# A minibinder against ribosome-binding factor A

The target is ribosome-binding factor A from Erwiniaceae, a bacterial protein that helps the small ribosomal subunit mature. The site is one of its helices, together with nearby loops, and the binder is a helical miniprotein of 69 residues.

Target sequence: MAKEFDRLKRISQEIKREIAIILQSKIRDPRLDRMITVSSVNVSRDLAYAKVFVTFLQDKNKVEIAFNLQILSGAASHIRTLLSQAINIRMTPKLSFYHDDSLLTGMRIAKLVTNVTQGDKGNQLLEEQALVLGSLQS

Starting binder: SEAEEDRILARMARRARRLLRRAAREARGDSREGRTYRRSAEFVQDEERRGEKKALREFALSVILALAN

Here is the predicted structure of the unmutated complex.
């Protein structure tokens, strides 16, 4: 059980590294913003699916983010093929791409914590943080 | 029914394109935002033409949620 969890973590990190390389050097669609970072990869236990969370170095509005995610989603099969050539695992997961706003969310939570420690509202913030983290995980 | 879903999708696509074209007109002419709004409107039209219902629904919904008044 613990060894299987460690194996999934290692696979996730390798996929993360390889997708970052693919996005930087192997995807040629001029519509895709090349200043993109892979923040995390979540691989299912059966290795059938992987959720890839990305951030953009340049500030983008919601339409710009959605547009770039659609370009990535349209390239998902191609990226999967390139990934299968780069990693040494039996089954390459199907890829889904999501925007990772955890930095922006973390800055909101840090600001709330600062206000709460001055205003004595720590319990409320912990509940809100749990709800935010829960929605990101599901 | 599939026919009702297609009518809803067509309405969503039309609304998304209208919102994107309005946003493009209001943006500075050579801005990154303005170019993305125009490219996005063309993307909606292209995906509708190709029958790419999943991509169209996802993107049109995102546009409506971001830009709708």
């Amino acid at each position: 059980m613990a060894k299987e969890f460690d194996r999934l973590k290692r696979i996730s990190q390798e996929i993360k590294r390889e997708i970052a390389i693919i996005l930087q050097s192997k995807i040629r669609d001029p519509r895709l913003d090349r200043m993109i970072t892979v923040s995390s990869v979540n691989v299912s236990r059966d290795l059938a699916y992987a959720k890839v969370f990305v951030t953009f170095l340049q500030d983008k509005n919601k339409v710009e983010i959605a547009f770039n995610l659609q370009i990535l989603s349209g390239a998902a099969s191609h990226i999967r093929t390139l990934l299968s050539q780069a990693i040494n695992i039996r089954m390459t997961p199907k890829l889904s791409f999501y925007h990772d706003d955890s930095l922006l969310t973390g800055m909101r939570i840090a600001k709330l914590v600062t206000n709460v420690t001055q205003g004595d509202k720590g319990n409320q913030l912990l509940e809100e943080q749990a709800l935010v983290l829960g929605s990101l995980q599901s | 029914s599939e026919a009702e879903e297609d009518r809803i999708l067509a309405r969503m696509a039309r609304r998304a394109r209208r919102l994107l074209r309005r946003a493009a007109r209001e943006a500075r002419g050579d801005s990154r935002e303005g170019r993305t709004y125009r490219r996005s409107a063309e993307f909606v039209q292209d995906e509708e033409r190709r029958g790419e219902k999943k991509a169209l629904r996802e993107f049109a919904l995102s546009v409506i949620l971001a830009l709708a008044n």

All structures and binding effects described here come from computation, and none has been measured in a laboratory.

The target's loop from Gln58 to Asn61 leads into a helix bearing nonpolar Val63, Ala66 and Phe67 among polar Lys62, Glu64 and Gln70. The starting binder meets this surface with its helices 2 and 3. Each step is made on, and compared with, the best design so far, called the reference.

## Helix 2 and the target's Asn61 and Phe67

Step 1 makes S40F and F43N in helix 2. The binder's Ser40 only grazes target Val63 and Phe67, while its Phe43 rests against target Phe67 and Gln70. The pair is predicted to destabilize the complex greatly and is dropped. The variant cannot be placed reliably on the target, so its contacts are unknown. Asparagine may be a poor replacement for an aromatic ring, or phenylalanine may crowd the space that serine occupied.

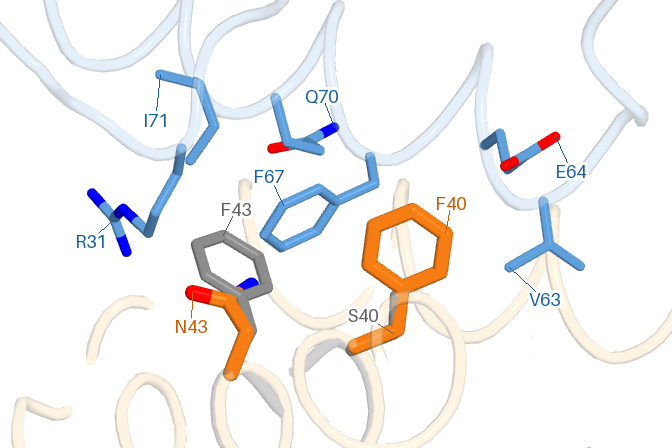
S40F and F43N laid onto the reference pose near target Val63, Phe67 and Gln70, with old side chains gray, new ones orange and target residues blue. Each close-up shows one of several predicted models, with close polar atoms joined by dashes; only those that persist from model to model count as bonds in the text.

Step 2 combines E33V and T36H, earlier in the same helix. The binder's Glu33 hydrogen-bonds to target Asn61 and lies near the like charge of target Glu64, and its Thr36 sits against target Glu64 and Phe67. A large destabilization is predicted, and the reference stands. No dependable pose emerges. Valine removes a possible repulsion but cannot keep the side-chain hydrogen bond, and histidine may be too bulky for threonine's place.

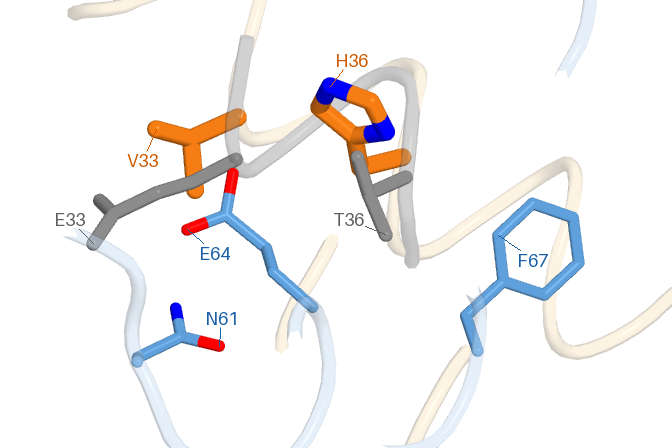
E33V and T36H beside target Asn61, Glu64 and Phe67.

Step 3 pairs R22K with E33L. The binder's Arg22, in helix 1, has no lasting contact with the target, whereas its Glu33 bonds to target Asn61. These substitutions are predicted to destabilize the complex severely, leaving no clear binding mode, and neither is kept. Since R22K preserves the charge, the loss of a polar side chain at position 33 is the likelier cause.

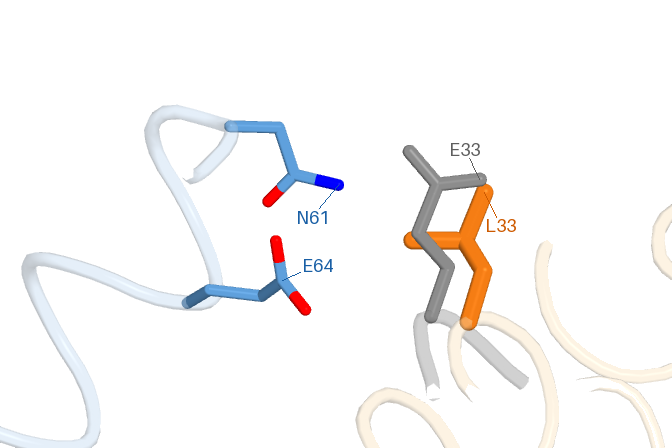
E33L near target Asn61 and Glu64.

Step 4 tries E33L with A55P, replacing the same glutamate and a helix 3 alanine that just brushes target Gln70. The complex is predicted to be much less stable, so the reference is unchanged. Its geometry is uncertain. Leucine cannot make the bond to target Asn61, and proline can disturb a helix, but this step does not separate the two effects.

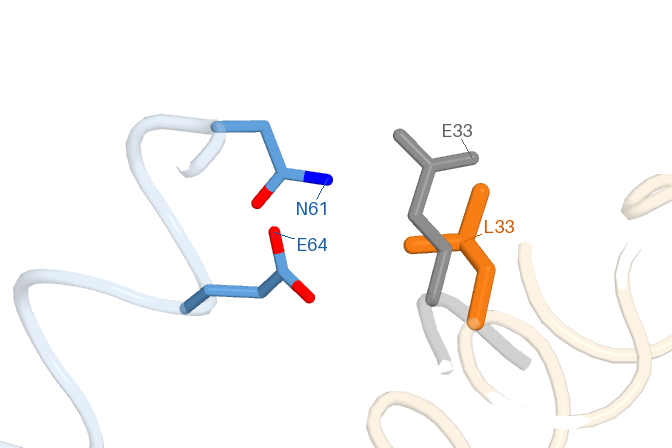
The E33L substitution, with target Asn61 and Glu64.

## The target's loop and the face around Val63

Step 5 introduces R32F in helix 2 and S62N in helix 3. The binder's Arg32 hydrogen-bonds to the backbone of target Asp59 and forms a salt bridge with target Glu64, though it also lies near the positive target Lys60. The binder's Ser62 scarcely reaches target Ala66. The prediction is a sharp destabilization, and the pair is discarded. There is no trustworthy pose to inspect, but a phenyl ring can supply neither of arginine's polar interactions, which may outweigh any relief of repulsion.

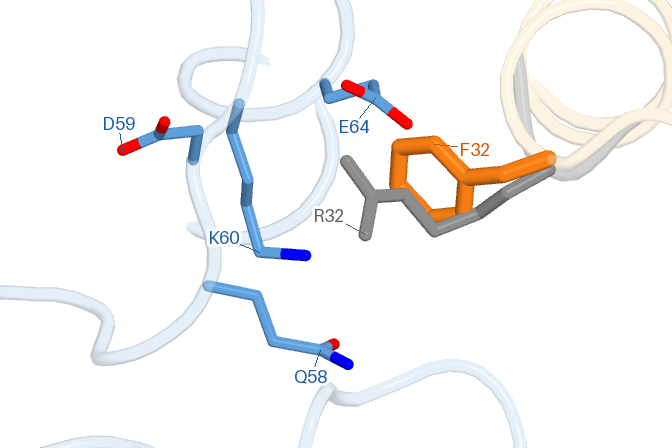
R32F beside target Gln58, Asp59, Lys60 and Glu64.

Step 6 makes Y37L and S40R in helix 2. The binder's Tyr37 both hydrogen-bonds to target Asn61 and leans on target Val63, while its Ser40 lightly touches target Val63 and Phe67. Together the changes are predicted to destabilize the complex strongly. They give no settled pose and are not retained. Leucine is nonpolar but lacks tyrosine's reach and hydroxyl, and arginine may force a long, charged side chain against a hydrophobic patch.

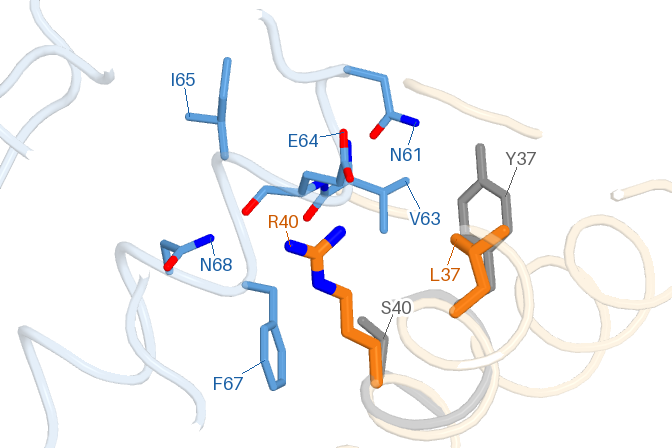
Y37L and S40R near target Asn61, Val63, Glu64 and Phe67.

Step 7 joins Y37M to R39F. Besides the tyrosine that spans target Asn61 and Val63, it replaces the binder's Arg39, which lies against target Phe67. A major loss of stability is predicted, and the reference holds. The new contacts cannot be assigned. Methionine's lack of a ring and hydroxyl is a plausible cause, although a cost from R39F cannot be excluded.

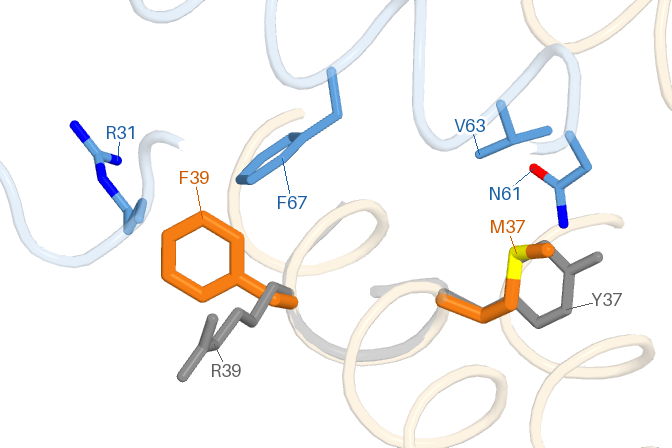
Y37M and R39F with target Arg31, Asn61, Val63 and Phe67.

Step 8 tests Y37R and A55Q, changing that tyrosine and the helix 3 alanine at the edge of target Gln70. This variant is predicted to destabilize the complex greatly and is set aside, with no reliable placement on the target. Arginine can donate hydrogen bonds, but its flexible, charged side chain probably covers target Val63 less well than an aromatic ring does.

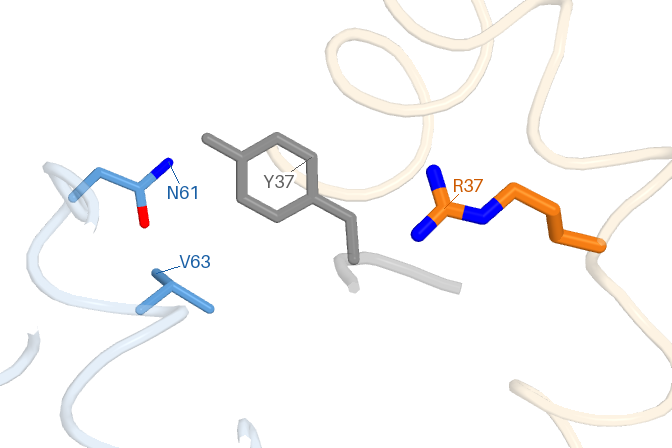
Y37R next to target Asn61 and Val63.

Step 9 brings R32P and R39I into helix 2. The binder's Arg32 links target Asp59 and Glu64, and its Arg39 touches target Phe67. Severe destabilization is predicted, and both substitutions are dropped. The pose is unresolved. Proline gives up arginine's hydrogen bond and salt bridge and constrains the backbone, while branched isoleucine may fit poorly beside the target's ring.

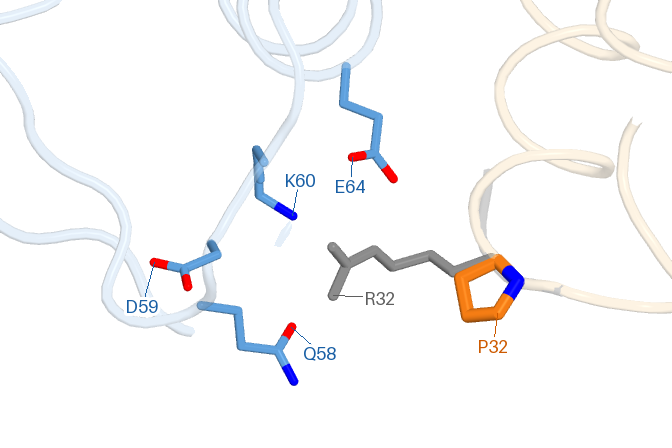
R32P near target Gln58, Asp59, Lys60 and Glu64.

Step 10 makes Y37W and S40K, at the binder tyrosine that meets target Asn61 and Val63 and the serine that skims target Val63 and Phe67. The pair is predicted to destabilize the complex heavily, and the reference stays. No convincing pose is found. Tryptophan may be the wrong shape despite being aromatic, or lysine may be too large. Phenylalanine, arginine and lysine at position 40 have all accompanied large losses, which suggests limited room, though each came with a second change.

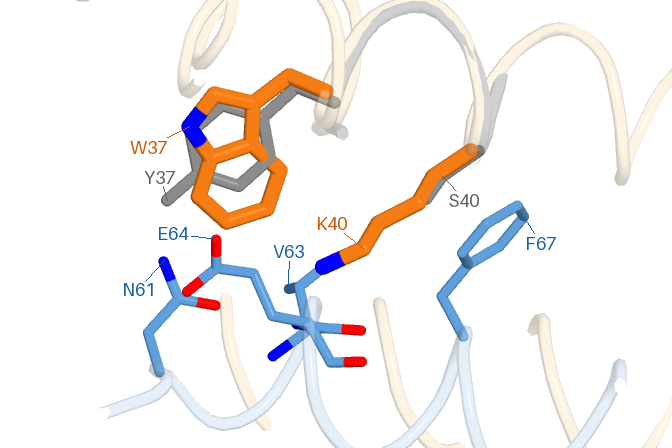
Y37W and S40K beside target Asn61, Val63, Glu64 and Phe67.

## The target's Asn61 and Lys62

Step 11 combines A3E with E33L. The binder's Ala3, in helix 1, makes no regular target contact, and its Glu33 is the partner of target Asn61. The predicted complex is far less stable and has no well-defined pose, so the starting design remains the reference. E33L has now fared badly with three different companions. It is never tested alone, but the pattern points to a need for glutamate's polar contact.

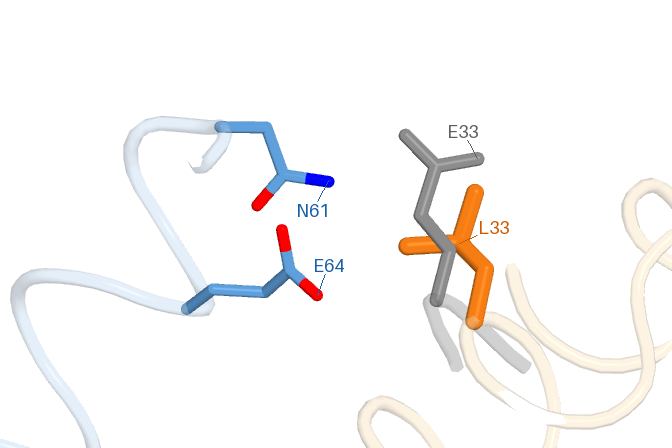
E33L shown against target Asn61 and Glu64.

Step 12 makes S62V and L65E in helix 3. The binder's Ser62 has only a glancing contact with target Ala66, and its Leu65 has no consistent partner. The pair is predicted to stabilize the complex, and this variant becomes the reference. The new Val62 nestles against target Lys62 and Ala66, and the binder's Glu65 forms a salt bridge with target Lys62. Elsewhere, binder Arg32 gains contact with target Gln58, binder Glu58 loses its hydrogen bond to target Gln70, and binder Ala66 leaves target Lys62. The gain may come from matching both parts of the lysine, its hydrocarbon stem with valine and its charged tip with glutamate, though neither substitution can be credited alone.

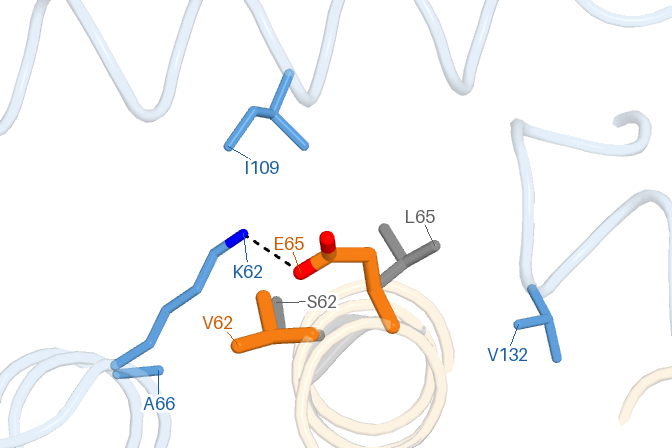
S62V and L65E near target Lys62 and Ala66.

## Around the target's Phe67, Gln70 and Arg31

Step 13 introduces R39Y and F43W in helix 2. In the current reference, the binder's Arg39 hydrogen-bonds to the backbone of target Pro30 and lies along target Arg31 and Phe67. Its Phe43 covers target Phe67 and Gln70. These changes are predicted to destabilize the complex greatly, and the variant is dropped. Without a credible pose, the contacts offer no explanation. The lost backbone bond or two bulky rings a turn apart might be costly in this background.

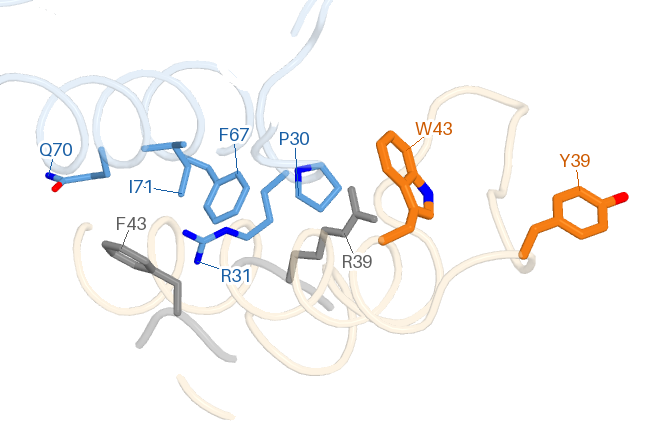
R39Y and F43W with target Pro30, Arg31, Phe67 and Gln70.

Step 14 pairs F43W with A55P, replacing the binder's phenylalanine on target Phe67 and Gln70 and its alanine that grazes target Gln70. Stabilization is predicted, and both substitutions enter the reference. The binder's Trp43 keeps the phenylalanine's partners, its Pro55 still only brushes target Gln70, and its Ser40 now settles against target Phe67. The broader indole may cover this patch better, or proline may adjust how helix 3 sits. Each has also appeared in a much poorer variant, so the accompanying residues seem to matter.

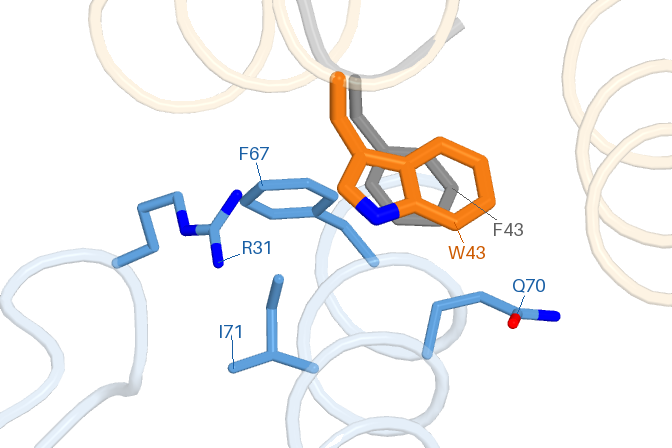
F43W beside target Arg31, Phe67, Gln70 and Ile71.

Step 15 makes E33T and W43F. Here the binder's Glu33 bonds to target Asn61 and rests on target Glu64, while its Trp43 lies on target Phe67 and Gln70. The pair is predicted to destabilize the complex, and the reference is kept. The new Thr33 touches and hydrogen-bonds to target Glu64 but has no bond to target Asn61, and the restored Phe43 has the same partners as tryptophan. The exchanged hydrogen bond, the smaller ring or both could account for the loss.

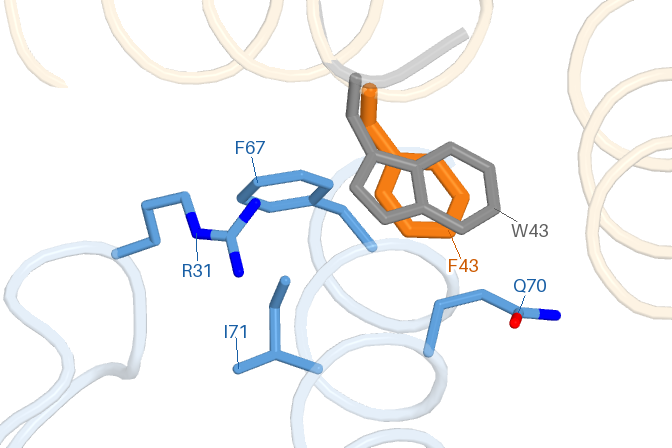
W43F near target Arg31, Phe67, Gln70 and Ile71.

Step 16 combines E4R with R39Y. The binder's Glu4, in helix 1, has no persistent target contact, and its Arg39 bonds to the backbone of target Pro30 while touching target Arg31 and Phe67. The substitutions are predicted to stabilize the complex and are carried forward. The new Arg4 finds no steady partner either, and binder Tyr39 lies against target Arg31 and Phe67 without the backbone bond. A tyrosine ring may suit a site between a guanidinium group and another ring, although the charge reversal at position 4 could also contribute. The binder now holds both substitutions of step 13 and differs from that variant only by E4R and A55P. The contacts do not explain the opposite outcomes.

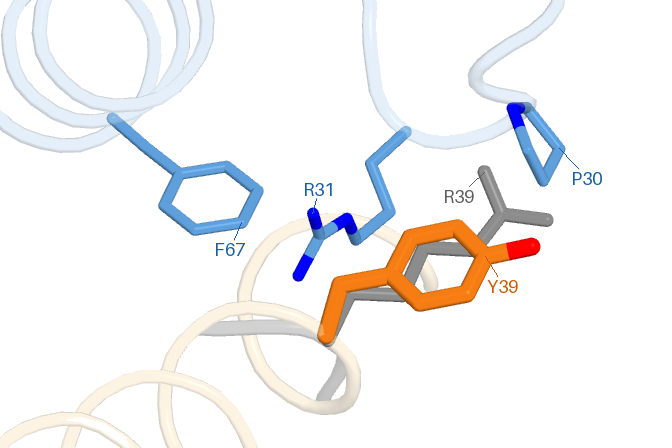
R39Y beside target Pro30, Arg31 and Phe67.

## The whole interface

The best design is that of step 16, carrying E4R, R39Y, F43W, A55P, S62V and L65E. It is predicted to form a far more stable complex than the starting binder, with a confidently modelled interface.

Final binder: SEAREDRILARMARRARRLLRRAAREARGDSREGRTYRYSAEWVQDEERRGEKKPLREFALVVIEALAN

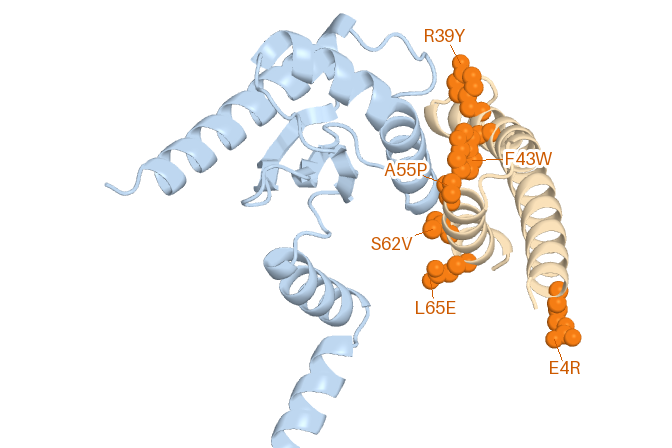
The final complex, with the target pale blue, the binder pale orange and side chains that differ from the start as orange spheres.

The predictions favor a binder that meets the target's loop with polar groups. Arginine at binder position 32 reaches target Gln58, Asp59 and Glu64. Glutamate at 33 and tyrosine at 37 both hydrogen-bond to target Asn61, and the tyrosine also covers target Val63.

Around target Phe67, they favor small side chains at binder positions 36 and 40 and aromatic ones at 39 and 43, although Tyr39 with Trp43 is favored only in the design that also has Arg4 and Pro55. On helix 3, the binder's Phe59 spans target Val63, Ala66, Phe67 and Gln70, and its Leu67 meets target Val63, but neither position is varied. A compact nonpolar residue at binder position 62 and an acid at 65 together suit target Lys62.

The changes to avoid, all inferred from paired substitutions, are nonpolar residues at binder positions 32 and 33, replacement of the tyrosine at 37, bulky side chains at 36 or 40, and a small polar residue at 43.